# Designing an antibody Fv against a family I36 peptidase inhibitor

The target is a peptidase inhibitor of family I36 from Actinomycetes: MTSRILRVAATAGAAVALTAAGGLTATPASAASCYASGGNLYCGNDYNAGVYKFARFSNPSTGNPEGPIDRLHSTHSYFKCWKNGVRHGGGNTVWYYTYGDVSGAWGYVPASQVHTPTGSDPFPGVNIC

The starting Fv, with heavy (HC) and light (LC) chains each numbered sequentially, is: VH: EVQLQQSGAEIVRSGASVKLSCAASGFPSDKPREHWVKQRPEQGLEWIGWILPLLRKTAYAPKFQGKATMTADTSSNTAYLQLSRLTSEDTAVYFCNGITYNINGPMYDYWGQGTTLTVSS VL: DVLMTQTPLSLPVSLGDQASISCRSSQSLLLNPGINMLEWYLQKPGQSPKLLIYKATNRYSGVPDRFSGSGSGTDFTLKISRVEAEDLGVYYCFQRFFPPETFGGGTKLEIK

Predicted complex (target, then binder):
């Protein structure tokens, strides 16, 4: 944990908005509800989800692979905004911007690892980065 | 100028609950992630968990789930550790630790002075 | 949980000696190549722990350059090139890559 927190604290937007619960799959993972509040997303996510500096998996100029710069070890997280990036395994181009749990780096998580309801990416009410 | 001031020593009966506090001042614009650490007499350090109130994130070590509850009051910049159903195993010094993470820049790490909890039978 | 094994448990030294403390994790602490989420703390008697090294090799602000950290993946070392009286106490390694975050068992650096 080497991050100095000089960035604006997450908006004080209340987590009062209620949305459908997270995924109800054969496993109970990510059962927590997703909701938007104050333009931000609060939603379940995969354990150990990769947080990337850019919404991509490789440097487009060099072709070199790029790995995550942080990870989510919490399974319900705050996502500040979304943007389009490279298509990921979830079949869309939506990536959510969040605070990494290991080193405090801000970065992008592919929507495939965020437990938004099927077909709801980008999640309604979440700001575009 | 950053200070973490912990509440004073507590003597509490077995079976009761206690709430320890850690008041922060002098931090930069964002509040740090607050960790809690336990140290039994003549023992090593045990991580309890962390809380990041503004992002509504917490993490607990499995040993402390159901035993410890971390909360925070952002208006007073104070973090709290509540311990329930106290036993002699809970007799320890409890530290709060505020840390500002920056993977590529300066890191700030601050510790409270510790609060001694004694659980009497 | 990630087990953090420190050796030795007790390290008696004379002032001016070099000291070396080992920490082994049960799982790799690499977040990315070159970034190991391993920290070293010193706790002097009656005091709170103080950060010495973060990301395995980076000295925290104000830490003398006689302290150095090395290692990667699962094997890490803290070295003190010339032990001074103010260095005595218990040293802990700490991983913050896998919850629950875990401390090593500690190494007591003491005068023989």
């Amino acid at each position: 944990m080497t991050s100095r927190i000089l960035r604006v604290a997450a908006t004080a937007g209340a987590a009062v908005a209620l949305t459908a619960a997270g995924g109800l799959t054969a496993t109970p993972a990510s059962a927590a509800s997703c909701y938007a509040s104050g333009g931000n997303l609060y939603c379940g996510n995969d354990y150990n989800a990769g947080v990337y500096k850019f919404a991509r998996f490789s440097n487009p100029s060099t072709g070199n692979p790029e790995g995550p710069i942080d990870r989510l070890h919490s399974t319900h997280s705050y996502f500040k905004c979304w943007k389009n990036g490279v298509r990921h395994g979830g079949g869309n181009t939506v990536w959510y911007y969040t605070y990494g749990d290991v080193s405090g780096a801000w970065g992008y998580v592919p929507a495939s690892q965020v437990h938004t309801p099927t077909g709801s990416d980008p999640f309604p009410g979440v700001n575009i980065c | 100028e950053v200070q973490l001031q912990q509440s004073g020593a507590e003597i509490v009966r077995s079976g009761a609950s206690v709430k320890l506090s850690c008041a922060a001042s002098g931090f930069p614009s964002d509040k740090p992630r607050e960790h809690w650490v336990k140290q039994r007499p003549e023992q090593g350090l045990e991580w309890i968990g962390w809380i990041l109130p503004l992002l509504r994130k917490t993490a607990y070590a499995p040993k402390f789930q159901g035993k410890a509850t971390m909360t925070a009051d952002t208006s007073s910049n104070t973090a709290y550790l509540q311990l329930s159903r106290l036993t002699s195993e809970d007799t320890a010094v409890y530290f709060c630790n505020g840390i500002t993470y920056n993977i590529n820049g300066p890191m700030y790490d601050y510790w409270g002075q510790g609060t001694t909890l004694t659980v009497s039978s | 949980d990630v087990l953090m094994t420190q050796t030795p448990l007790s390290l008696p030294v004379s002032l001016g000696d070099q000291a070396s403390i080992s920490c082994r994790s049960s799982q790799s602490l690499l977040l990315n190549p070159g970034i190991n989420m391993l920290e070293w703390y010193l706790q002097k008697p009656g005091q709170s722990p103080k950060l010495l090294i973060y990301k395995a090799t980076n000295r925290y602000s104000g830490v003398p350059d006689r302290f150095s950290g090395s290692g990667s993946g699962t094997d890490f070392t803290l070295k003190i090139s010339r032990v001074e009286a103010e260095d005595l106490g218990v040293y802990y390694c700490f991983q913050r890559f896998f919850p629950p975050e875990t401390f090593g068992g500690g190494t007591k650096l003491e005068i023989k």

Every structure and outcome here is a computer prediction of the interface, not a laboratory measurement.

## Design 1

HC T100A/N102Y gives a predicted loss against the starting Fv, our first template. In CDR-H3, T100 has no persistent target contact and N102 only grazes target S103, yet the variant cannot be placed reliably on the target. Such sparse contacts do not explain the loss.

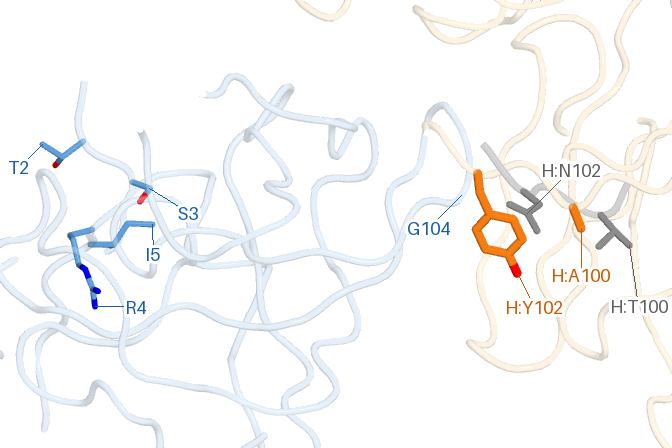
HC T100A/N102Y near target R4, I5 and G104, with old side chains in gray, new ones in orange and target residues in blue. These views use one predicted model apiece and draw its polar contacts as dashes; a bond that most other predictions lack is treated as absent in the text.

## Design 2

HC K31T with LC N32Y/P99V outperforms the template in silico and replaces it. In CDR-L1, position 32 trades a hydrogen bond to the backbone of target P68 for packing against target I69. In CDR-L3, V99 keeps proline's contact with target H73, adds packing on target Y47 and hydrogen-bonds to that residue through its own backbone. Replacing proline frees a backbone NH, which may help.

HC position 31 stays out of contact. The binder also shifts: HC T58 gains a backbone hydrogen bond to target S74, and LC L31 exchanges target R71 for V102. No single substitution can be credited.

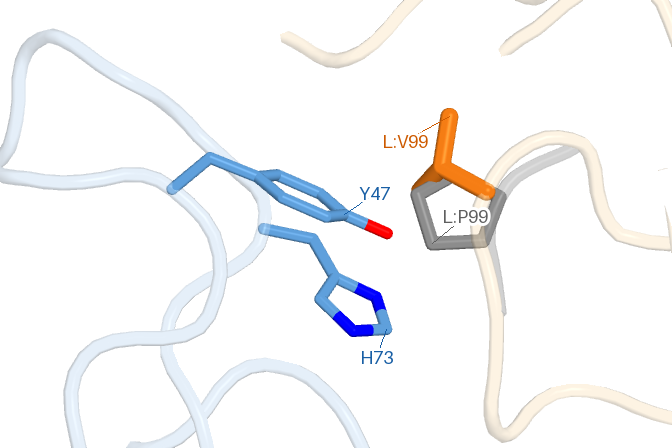
LC P99V with target Y47 and H73.

## Design 3

HC L55E with LC V99I is computed to be strongly unfavorable. In the template, CDR-H2 L55 lies against target Y78 and Y99, and LC V99 against target Y47 and H73. The variant has no dependable binding mode. Glutamate may pay a desolvation cost against the aromatic rings, or isoleucine may crowd the valine's site.

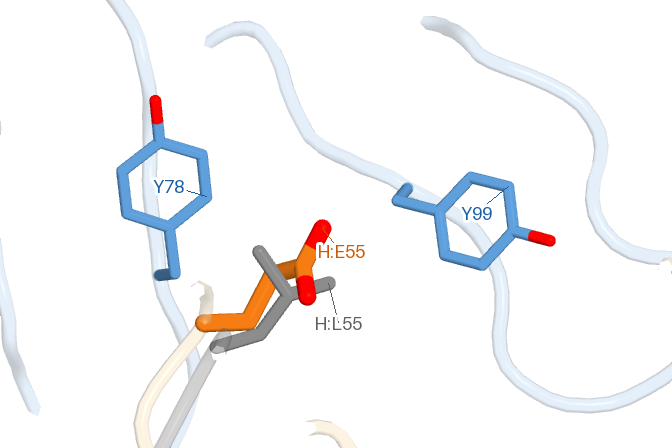
HC L55E with target Y78 and Y99.

## Design 4

HC R56K with LC L31A leaves the prediction essentially unchanged, and the template is retained. HC R56 hydrogen-bonds to target Y35 and rests on Y42, while LC L31 meets target D70 and V102. Neither replacement keeps a persistent contact, and the bond from HC T58 to target S74 also disappears. These interactions appear dispensable here: a visible contact need not be an important one.

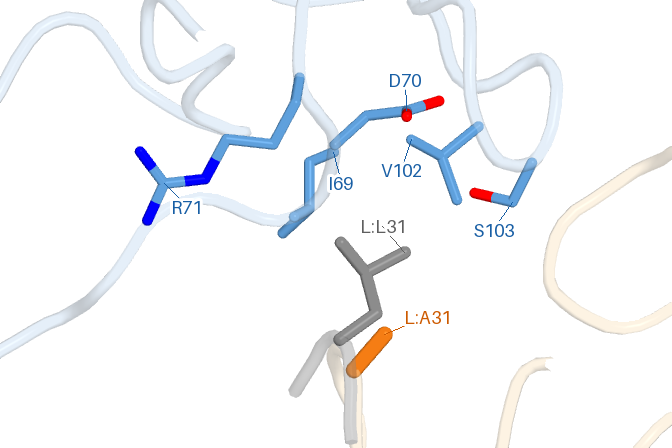
LC L31A with target I69, D70, R71 and V102.

## Design 5

A large predicted loss follows HC R33N/N102Q with LC Y32S. In the template, CDR-H1 R33 lies against target D101 and hydrogen-bonds to its backbone, LC Y32 covers target I69, and HC N102 brushes target S103. The variant finds no convincing placement. Asparagine lacks arginine's reach and charge, and serine lacks tyrosine's broad ring, so either could be responsible.

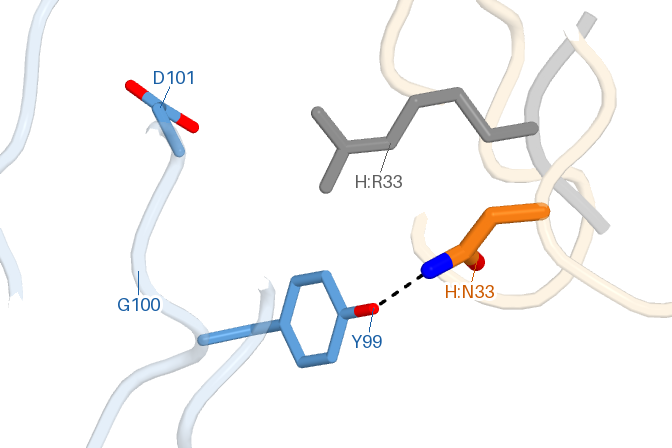
HC R33N with target Y99, G100 and D101.

## Design 6

HC K57Y/I103Q underperforms the template by a wide margin in silico. CDR-H2 K57 forms a salt bridge with target D101, hydrogen-bonds to the backbone of target Y99 and lies along target S74 and S77. CDR-H3 I103 merely rests on target A105. The variant's position on the target is uncertain. Tyrosine cannot supply the salt bridge, making it the likelier cause, though the glutamine may contribute.

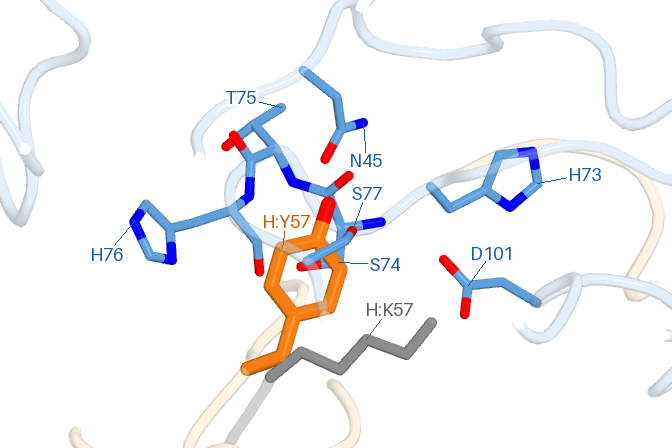
HC K57Y, overlaid on the template's pose, with target S74, S77 and D101.

## Design 7

HC I103R yields a predicted gain and becomes the template. Arginine preserves isoleucine's contact with target A105 and extends to target I69, packing against it and hydrogen-bonding to its backbone. It also bonds to target S103, including a backbone-to-backbone link. With only one substitution, the credit is clear. A long side chain tipped with hydrogen-bond donors probably suits this site because it can reach polar groups that isoleucine cannot engage.

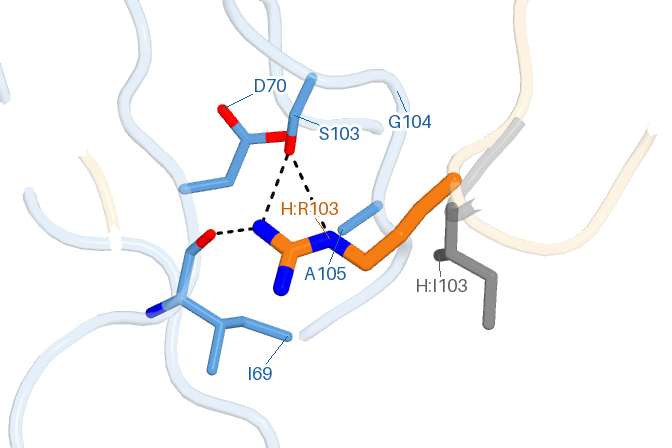
HC I103R with target I69, S103 and A105.

## Design 8

HC R103Y with LC L31P/Y32K is computed to be highly unfavorable. HC Y103 rests on target S103 but makes none of arginine's hydrogen bonds. LC P31 touches target I69 instead of D70 and V102, and LC K32 leaves target I69 for a backbone bond with target G67.

The binder moves, losing the HC R56 contact with target Y42, the HC K57 bond to target Y99 and the HC T58 bond to target S74. New contacts, including HC K57 bonding to target S74 and LC R96 meeting target V102, apparently fail to compensate.

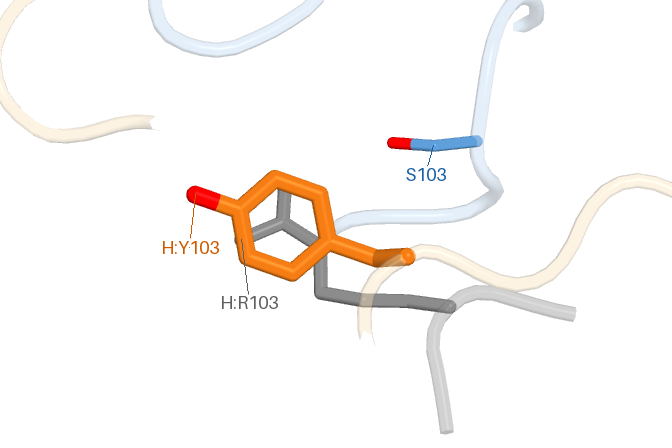
HC R103Y with target S103, the template overlaid on the new pose.

## Design 9

For HC R56K/Y101V with LC M37L, the result is a large predicted loss. The binder shifts, and HC K56 drops the bond to target Y35 and only skims Y42. CDR-H3 V101 still meets target S103 but lacks tyrosine's backbone bond to target Y99. CDR-L1 L37 keeps methionine's contact with target V102 but not S103. Since HC R56K is tolerated in design 4, suspicion falls on the other substitutions, which both shorten side chains beside target S103.

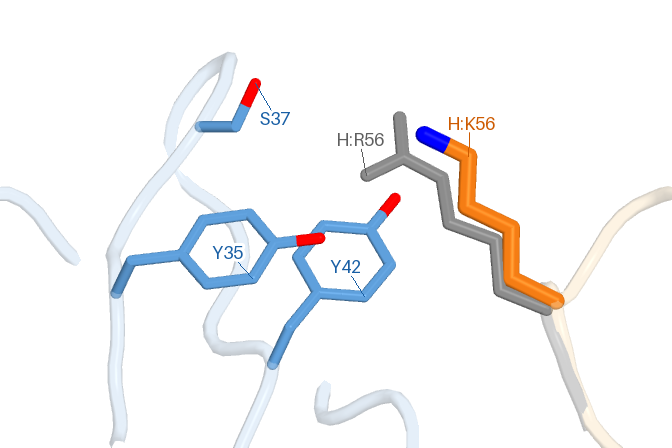
HC R56K with target Y35, S37 and Y42.

## Design 10

HC R103D with LC L31G markedly underperforms in silico. No reliable complex emerges to replace the HC R103 bonds to target I69 and S103 or the LC L31 packing on target D70 and V102. Short, acidic aspartate cannot donate arginine's side-chain hydrogen bonds, and glycine may loosen CDR-L1. Their effects cannot be separated.

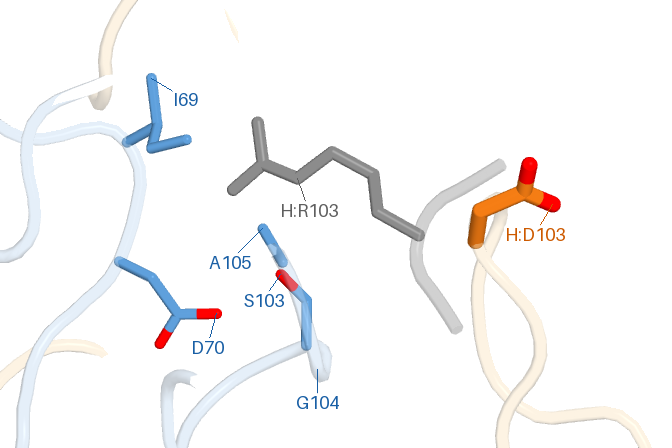
HC R103D with target I69, D70, S103 and A105.

## Design 11

LC L31V/R96S also produces a large predicted loss. In the template, L31 contacts target D70 and V102, while CDR-L3 R96 only grazes target V102. The variant has no well-defined placement. Contacts explain this poorly, because alanine is tolerated at LC 31 in design 4. Valine's branching or the removal of arginine might disturb loop shape.

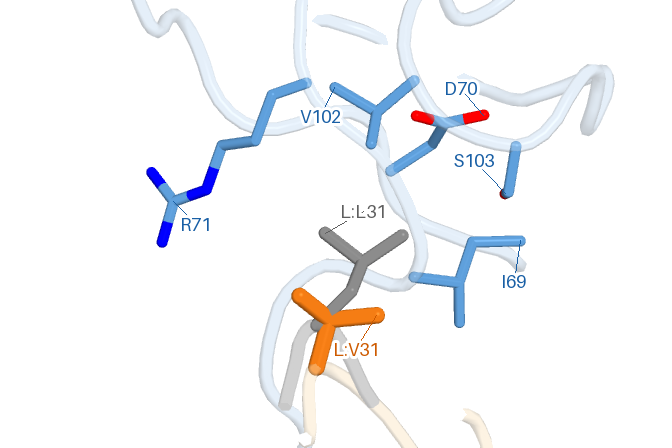
LC L31V, overlaid on the template's pose, with target I69, D70 and V102.

## Design 12

HC Y101F with LC F97L is computed to be favorable, and both substitutions enter the template. HC F101 loses the backbone bond to target Y99 but extends its packing from target S103 to G104. CDR-L3 L97 gives up target V102 while keeping its backbone bond to target H73.

Elsewhere, HC A59 meets target H73, and LC L31 gains packing on target I69 as HC R103 loses it. Compared with design 9, this suggests that the ring at HC 101 matters more than its hydroxyl, although neither design isolates that position.

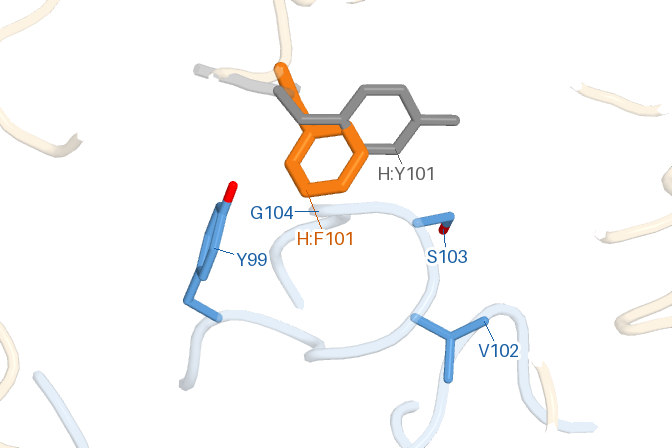
HC Y101F with target Y99, S103 and G104.

## Design 13

HC D109S is neutral in silico and is not carried forward. Neither residue at this CDR-H3 position makes lasting contact with the target. HC R103 regains packing on target I69 and a backbone bond with target S103, without a detectable benefit.

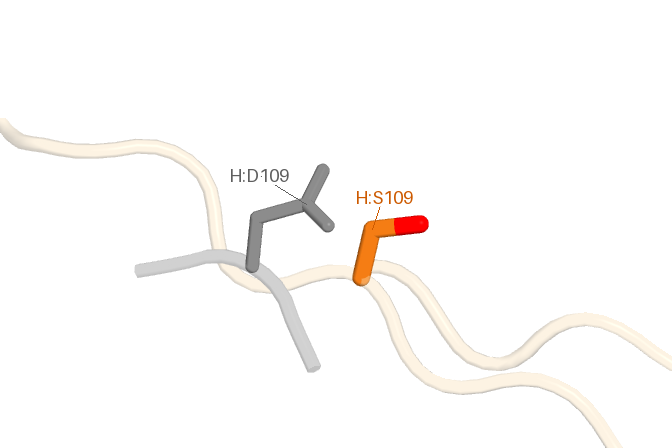
HC D109S, with no target residue close enough to be drawn.

## Design 14

HC L55H with LC I35L/T57S brings no appreciable predicted change, so the template stands. HC H55 keeps leucine's contacts with target Y78 and Y99 and adds W106. LC L35 now brushes target S103, and LC position 57 remains out of contact. Histidine's compact, usually neutral ring seems an adequate substitute for leucine on this aromatic surface.

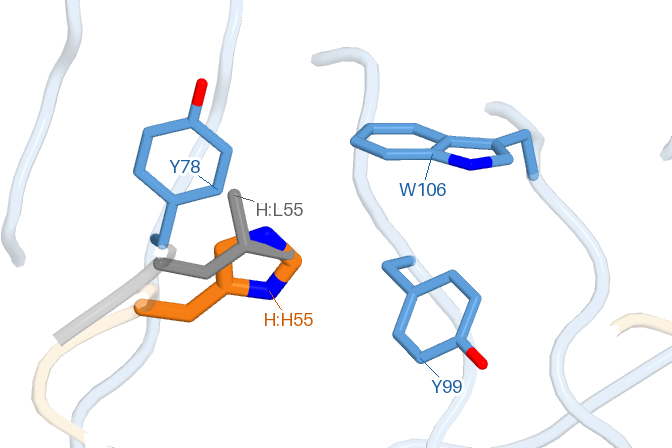
HC L55H with target Y78, Y99 and W106.

## Design 15

HC R33K/L55W with LC L31Y is computed to be very unfavorable. The template engages target D101 through HC R33, target Y78 and Y99 through HC L55, and target I69, D70 and V102 through LC L31. The variant cannot be positioned with confidence. Lysine retains the charge but not arginine's flat guanidinium group, and either new aromatic side chain may be too bulky.

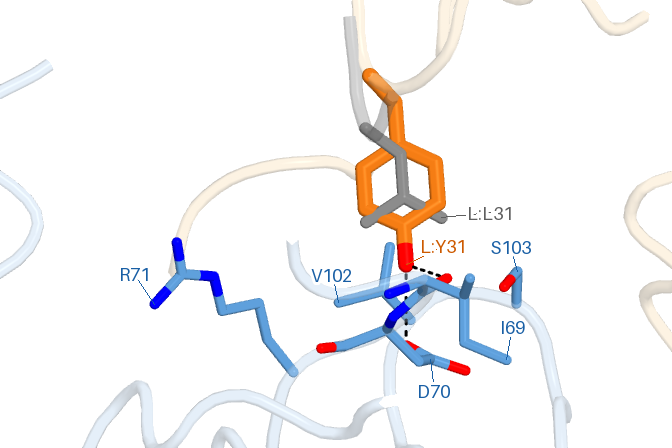
LC L31Y with target I69, D70, R71 and V102.

## Design 16

HC R33L with LC L97Y/V99A falls far short of the template in silico, and no credible binding mode remains. Leucine cannot make the HC R33 side-chain bond to target D101. LC L97 bonds to target H73 through its backbone, which tyrosine could in principle preserve, but alanine offers less surface than LC V99 to target Y47 and H73. Every replacement of HC R33 accompanies a large predicted loss, though always alongside other substitutions.

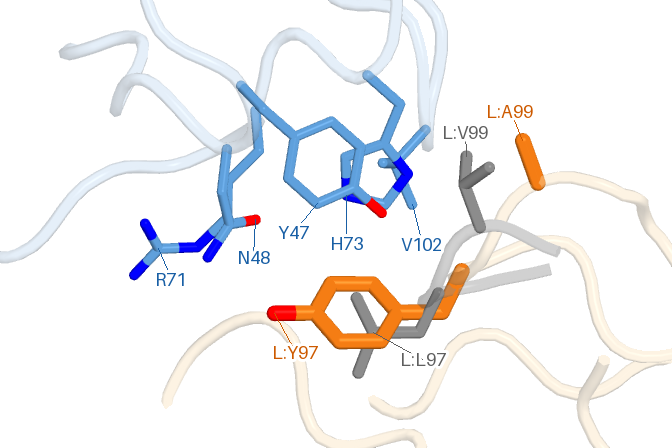
LC L97Y/V99A with target Y47, H73 and V102.

## Design 17

HC L54A/T58I with LC I35L gives a predicted gain and becomes the template. HC 54 and LC 35 have no persistent target contact before or after, and HC I58 keeps threonine's backbone bond to target S74. The binder shifts, and HC A59 leaves target H73. The contacts do not explain the gain, which may arise indirectly from the shape of CDR-H2.

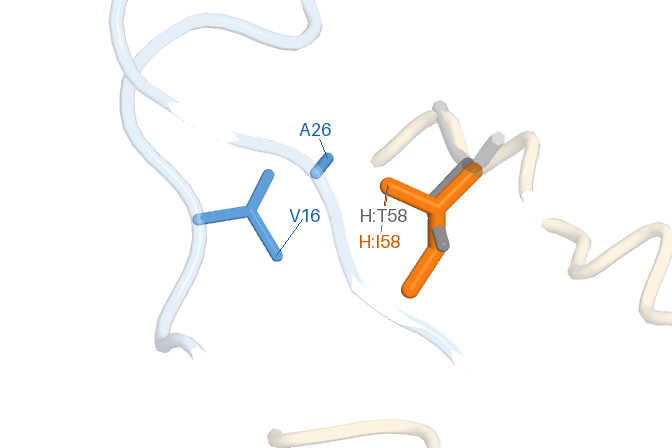
HC T58I with target V16 and A26, the template overlaid on the new pose.

## What the predictions favor

Design 17 is the best overall, with a confidently modelled interface and a large predicted gain over the start. It carries HC K31T/L54A/T58I/Y101F/I103R and LC N32Y/I35L/F97L/P99V.

Its sequence is: VH: EVQLQQSGAEIVRSGASVKLSCAASGFPSDTPREHWVKQRPEQGLEWIGWILPALRKIAYAPKFQGKATMTADTSSNTAYLQLSRLTSEDTAVYFCNGITFNRNGPMYDYWGQGTTLTVSS VL: DVLMTQTPLSLPVSLGDQASISCRSSQSLLLYPGLNMLEWYLQKPGQSPKLLIYKATNRYSGVPDRFSGSGSGTDFTLKISRVEAEDLGVYYCFQRLFVPETFGGGTKLEIK

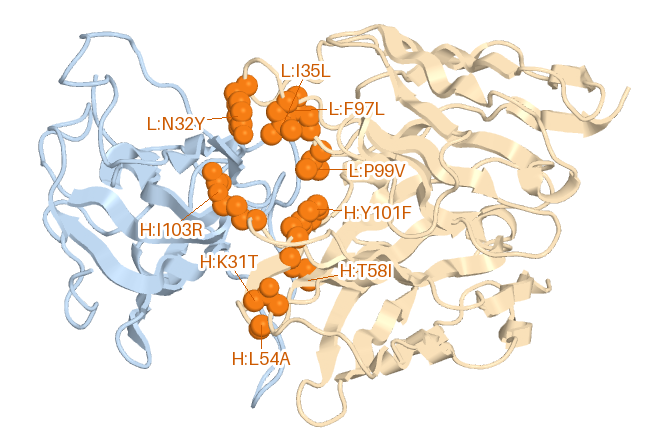
The final complex, with the target in pale blue, the binder in pale orange and side chains that differ from the start as orange spheres.

The predictions favor long, basic side chains around target D101: arginine at HC 33 for its backbone and lysine at HC 57 for the salt bridge, with HC W50 packed alongside. The aromatic patch at target Y78 and Y99 suits moderately sized, uncharged residues, namely leucine at HC 52 and leucine or histidine at HC 55.

Along target V102 to G104, the favored residues are phenylalanine at HC 101 and methionine at LC 37. Arginine at HC 103 is the only isolated gain, although its contacts are not persistent in the final model. Target I69 is met by LC L31 and Y32, and target Y47 and H73 by valine at LC 99. Backbone hydrogen bonds from HC 58, LC 97 and LC 99 complete the interface, so loop geometry probably matters as much as side-chain identity there.

The predictions argue against replacing HC R33, K57 or R103, placing glutamate or tryptophan at HC 55, shrinking HC 101 to valine, resizing LC V99, or putting proline, glycine, valine or tyrosine at LC 31. Each of these warnings comes from designs with several substitutions, so none establishes that one substitution alone is harmful.